Engineer: The target is a Paraburkholderia protein containing a response regulator receiver domain.
Target sequence: MIAVIDDDASVREAVKSLITSQGLPVRSYSSAEQFLASSDFHLVTCVVTDIKLEGMSGMQLQHYLRAARCPAPVILMTAYFDESTRGEATAHGAAAYLVKPFSGAELLGEIEKALSSRESP
Starting binder, an 88-residue minibinder: QSYEEEVEERARERLREGVEASEEGLGEDEEAAAWLGAFQFLVRESRGSRDPRAIARLARRLAEDEEFEGYEDARRLMRAAAREIERQ

A model of the two together, with the target as the first chain:
Amino acid sequence: MIAVIDDDASVREAVKSLITSQGLPVRSYSSAEQFLASSDFHLVTCVVTDIKLEGMSGMQLQHYLRAARCPAPVILMTAYFDESTRGEATAHGAAAYLVKPFSGAELLGEIEKALSSRESP
Amino acid sequence: QSYEEEVEERARERLREGVEASEEGLGEDEEAAAWLGAFQFLVRESRGSRDPRAIARLARRLAEDEEFEGYEDARRLMRAAAREIERQ
């Protein structure tokens, strides 16, 4: 199942609807903490998260997923390009770094690529 | 030992594993796993508790405990546990 984390309800629902339209199982969370506290944590196949969240950031979430040895690829979303942050995300193995606004096709393309890479030995 | 004291002791022991990992140079992943483990344990225990707010209060006590001074990620996760428990 794909996890979508964004504290903006409009963005969260829009991204969830887009993924659902492709027939992919998806659940949404308003915070990284909500996701990490859920039993869904062990069922996730890809994480799509905003970087700027209240509380734990998307970057911190990526770190905890790695520490927990969660194999799910992480796609980071941001309203603001920052080369330092992009470099850090890449160094920690983010599957993609998407700057808003991005098209639905762009997001779906990154999700499909991430899911294919995860399943490919 | 009361249920709440047992819960606090187990969470504290998990946090101490993170401190030990840091002091022994085992790596940031081992530290983070310990902090996350304590977080998930407290939130999970609160869901079965007759008094979830008592568990939130002990999480906040752990976040302010001098034993974990200098381990800001651990403190941040304990505050996050308290907030998540209170939200439920």
Where do they meet?

Analyst: Binder helices 2 and 4 cover a mostly helical site, with target E33, Q34, L36 and A37 on one side and H63, Y64, R66 and A67 on the other. All structures and binding effects here are computed, not measured.

Engineer: How would D to N at position 29, A to G at 33, L to F at 36 and L to T at 77 change the binder's engagement?

Analyst: They greatly weaken predicted engagement, leaving no reliable pose. Originally, binder D29 pairs with target R66, while binder L36 and L77 rest against target Y64. Losing the charge or disturbing that packing could matter, but no substitution is isolated.

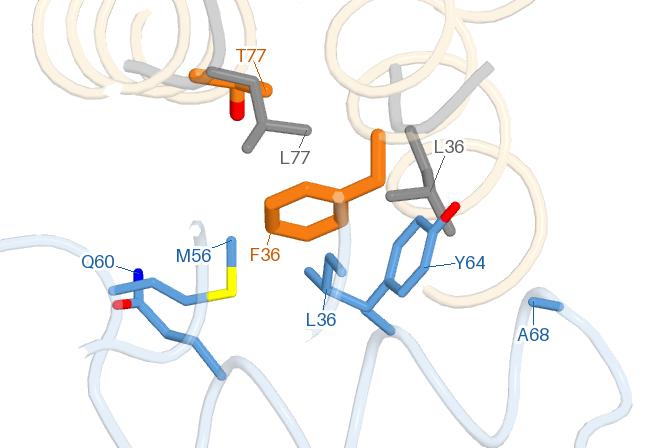
Substitutions at 36 and 77 near target L36 and Y64, with old side chains gray, new ones orange and target residues blue. Here and below, any dashes link polar atoms that lie close in one sampled model; the description keeps to bonds found in a majority of the models.

Engineer: What is the expected outcome of R to T at position 76?

Analyst: Probably improved binding, and this becomes the running best. On helix 4, arginine only grazes target Q60, whereas threonine packs against target Y64. Binder D73 gains hydrogen bonds to target H63 and Y64, though binder L36 and Q40 lose contacts. The shorter side chain may let the helix settle closer.

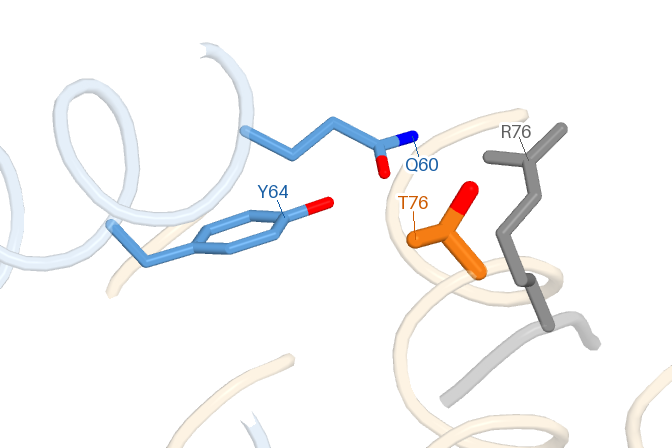
R to T at position 76, with target Q60 and Y64.

Engineer: Does R to Q at position 87 raise binding?

Analyst: It doesn't; predicted binding falls. Arginine at the end of helix 4 lies against target Q34, while glutamine finds no lasting contact.

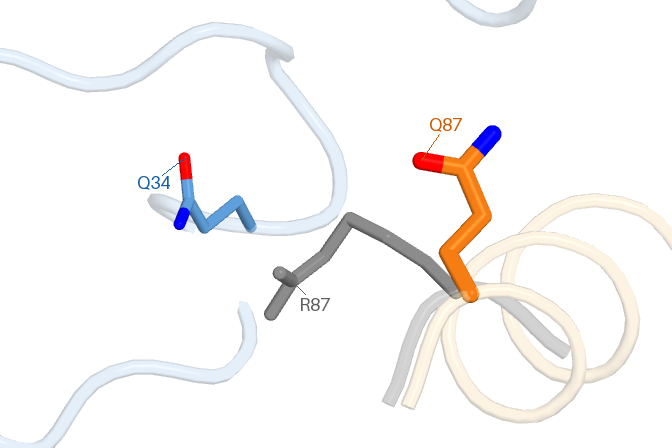
R to Q at position 87, with target Q34.

Engineer: Does R to N at position 87 hurt or help?

Analyst: It is predicted to hurt. Asparagine also loses target Q34. Both amides are shorter and uncharged, so arginine's reach or charge may matter.

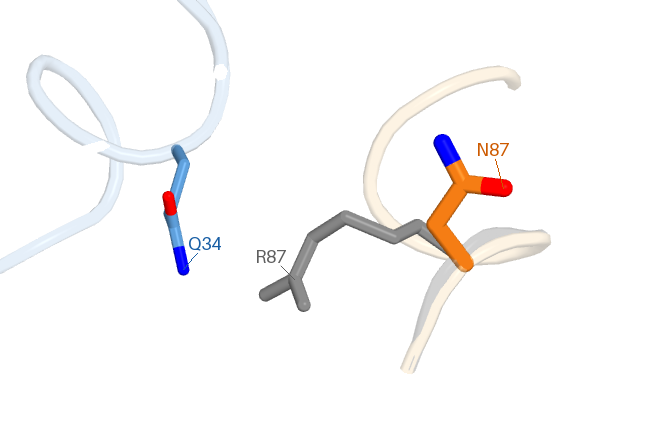
R to N at position 87, with target Q34.

Engineer: Is E to Y at position 28 enhancing, neutral or detrimental?

Analyst: Strongly detrimental to predicted affinity. Tyrosine keeps glutamate's packing on target H63 and adds a hydrogen bond, but binder D29 leaves target A67 and binder A32 leaves target Y64. The ring may push this end of helix 2 away.

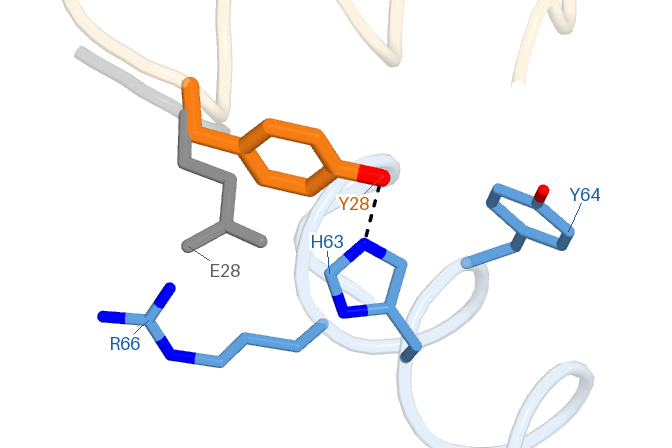
E to Y at position 28, with target H63, Y64 and R66.

Engineer: How would E to R at position 28, D to N at 29, L to M at 36 and L to F at 77 change engagement?

Analyst: They weaken it in the model. Binder R28 only brushes target H63, and N29 loses the salt bridge to target R66. Binder M36 reaches target F41 and A68, and F77 adds target M56, but this new packing apparently cannot offset the losses.

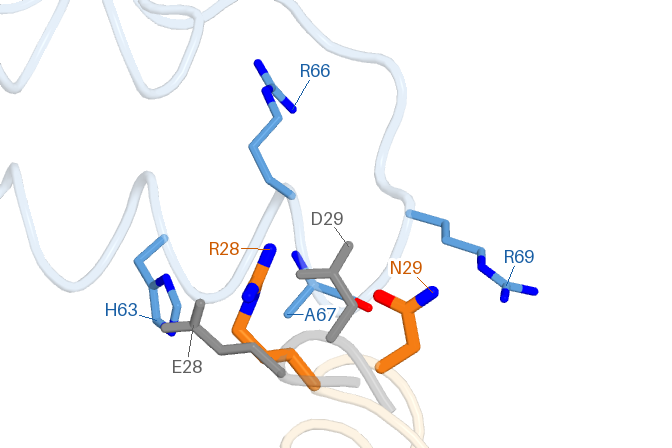
Substitutions at 28 and 29, with target H63, R66, A67 and R69.

Engineer: What outcome is expected from E to K at position 84?

Analyst: Probably much diminished binding, with no dependable pose. The helix 4 glutamate sits against target E33, Q34 and A37. Lysine might seem suited to acidic E33, so simple charge pairing does not explain this.

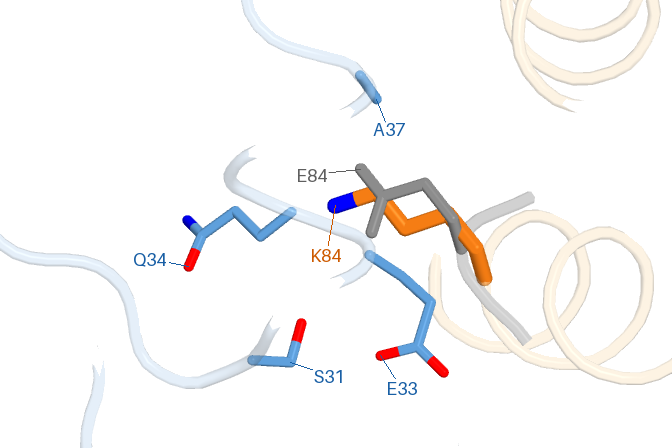
E to K at position 84, with target E33, Q34 and A37.

Engineer: Does E to D at position 84 raise binding?

Analyst: No, predicted binding drops sharply. Aspartate keeps the charge but scarcely reaches those residues, and binder R47 loses its hydrogen bond to target A37's backbone. With the lysine result, this suggests that both length and chemistry count.

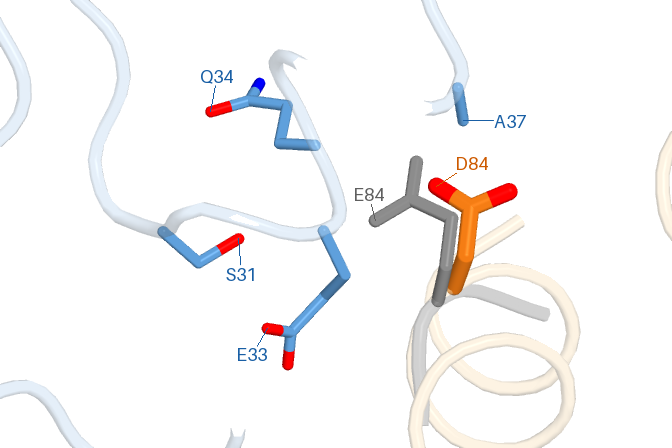
E to D at position 84, with target E33, Q34 and A37.

Engineer: Does F to H at position 39 hurt or help?

Analyst: It hurts predicted binding greatly. On helix 2, histidine retains phenylalanine's packing on target L36 and A37 and hydrogen bonds to target E33's backbone. However, binder D29 swaps target R66 for R69, and binder A32 and R47 lose contacts. A polar ring may sit poorly on this nonpolar patch.

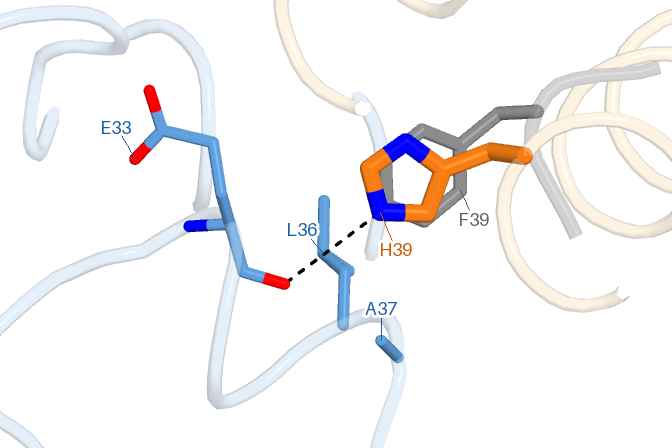
F to H at position 39, with target E33, L36 and A37.

Engineer: How would you classify A to I at position 34?

Analyst: As enhancing predicted affinity, so it joins T76 in the running best. Neither residue holds a contact with the target, which leaves the gain unexplained. Isoleucine might steady helix 2 within the binder.

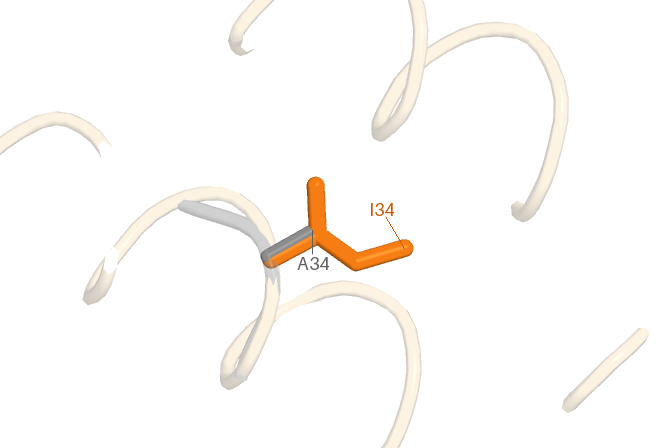
A to I at position 34, with no target residue close enough to draw.

Engineer: How would E to P at position 31, F to M at 39, Q to R at 40 and A to G at 80 change engagement?

Analyst: They strengthen predicted engagement, and all are carried forward. Binder Q40 only skims the surface, whereas R40 hydrogen bonds to the backbone of target L36 and S38, a natural role for arginine. Binder M39 keeps nonpolar packing on target L36, P31 makes no steady contact, and G80 eases off target E33. Binder R47 loses its backbone bond. The credit belongs to the group.

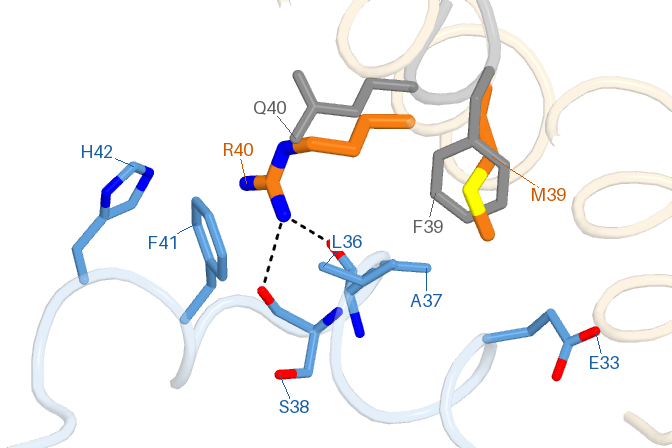
Substitutions at 39 and 40, with target E33, L36, A37 and S38.

Engineer: What is expected from D to T at position 73, T to Y at 76, G to Q at 80 and E to A at 84?

Analyst: Probably far weaker binding. Binder Y76 bonds to target Q60 and Q80 reaches target G55, but T73 lacks aspartate's hydrogen bonds, binder A84 and R87 leave target Q34, and the salt bridge to target R66 breaks. The added bulk may shift the binder.

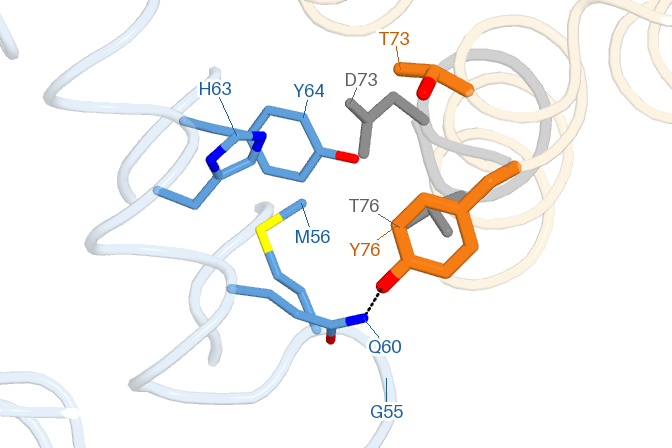
Substitutions at 73 and 76, with target Q60, H63 and Y64.

Engineer: Do A to M at position 33, R to I at 47, G to Y at 80 and E to Q at 84 raise binding?

Analyst: They don't; the prediction is lower. Binder M33 packs on target A68, Y80 reaches target M56 and Q60, and Q84 bonds to target S31, while I47 loses touch. Binder D73 and T76 give up contacts around target H63 and Y64, which may outweigh the additions.

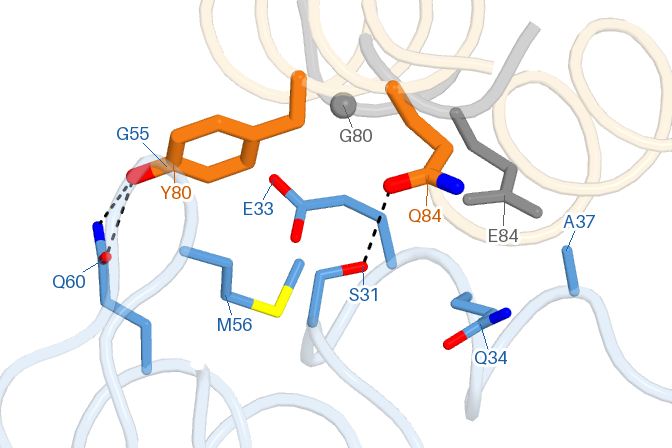
Substitutions at 80 and 84, with target S31, E33, M56 and Q60.

Engineer: Does V to A at position 43 hurt or help?

Analyst: Neither; predicted binding is about level, and valine stays. Alanine loosens helix 2's packing on target A37, but binder R40 gains target F41 and binder E84 regains target E33, perhaps compensating.

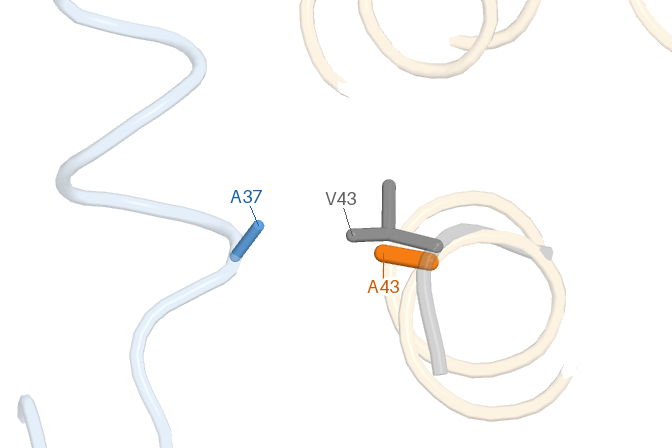
V to A at position 43, with target A37.

Engineer: How would you classify D to T at position 73 alone?

Analyst: Detrimental to predicted affinity. Threonine still touches target Y64 but loses the hydrogen bonds to it and H63, and binder A32 and T76 slip off Y64. The carboxylate seems to hold this cluster together.

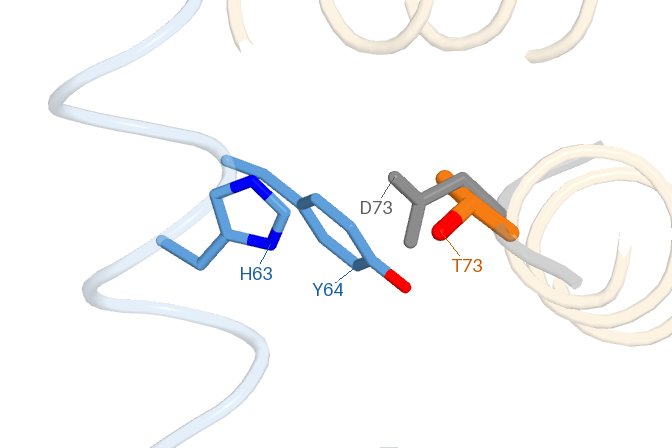
D to T at position 73, with target H63 and Y64.

Engineer: How would D to L at position 29, D to R at 73, T to H at 76 and E to N at 84 change engagement?

Analyst: They severely weaken predicted engagement, and no trustworthy pose emerges. The replaced residues contact target R66, H63, Y64 and Q34. Removing these acids may strip away anchors on both helices, though individual effects cannot be separated.

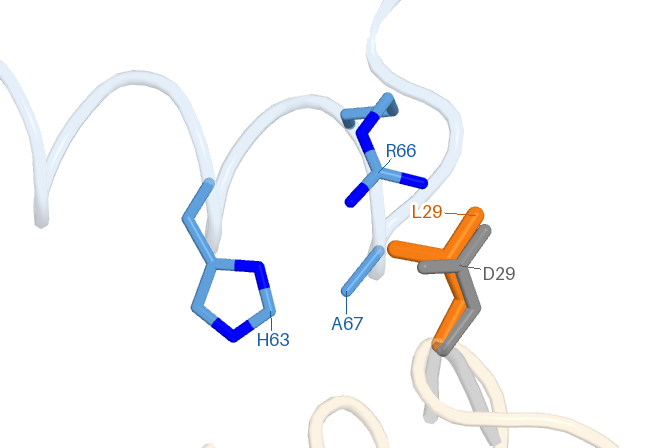
D to L at position 29, laid onto the earlier design's pose, with target H63, R66 and A67.

Engineer: Which design is best overall?

Analyst: The one carrying P31, I34, M39, R40, T76 and G80. Its modelled interface is confident, and its predicted binding is far better than the start's.
Final sequence: QSYEEEVEERARERLREGVEASEEGLGEDEPAAIWLGAMRFLVRESRGSRDPRAIARLARRLAEDEEFEGYEDARTLMRGAAREIERQ

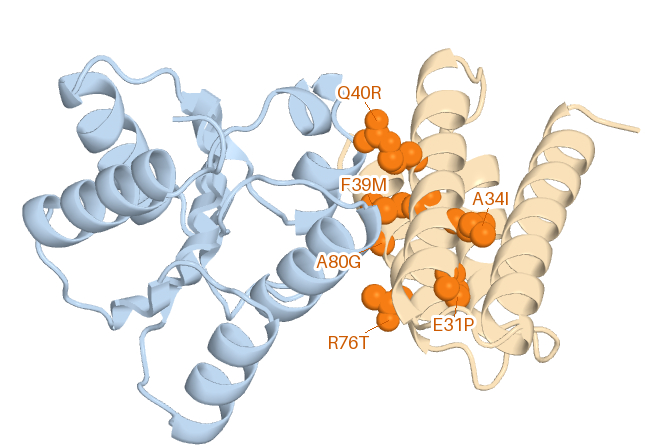
The final complex, target pale blue and binder pale orange, with side chains that differ from the start as orange spheres.

Engineer: What does this target want from a binder?

Analyst: Around target H63 and Y64, the predictions favor a hydrogen-bonding aspartate at binder position 73 and a compact threonine at 76, with A32 and L77 completing the packing. Binder E28 rests on target H63, and D29 pairs with target R66, though D29 is never changed alone.

Across the site, they favor nonpolar binder residues at 36 and 39 against target L36, and long side chains, E84 and R87, against target Q34. The best design also uses R40 to bond the target backbone and R83 to pair with target E33 and E54. Binder position 43 tolerates alanine.

The predictions argue against tyrosine at 28, histidine at 39, threonine at 73, lysine or aspartate at 84, shorter amides at 87, and added contacts that displace the packing around target Y64.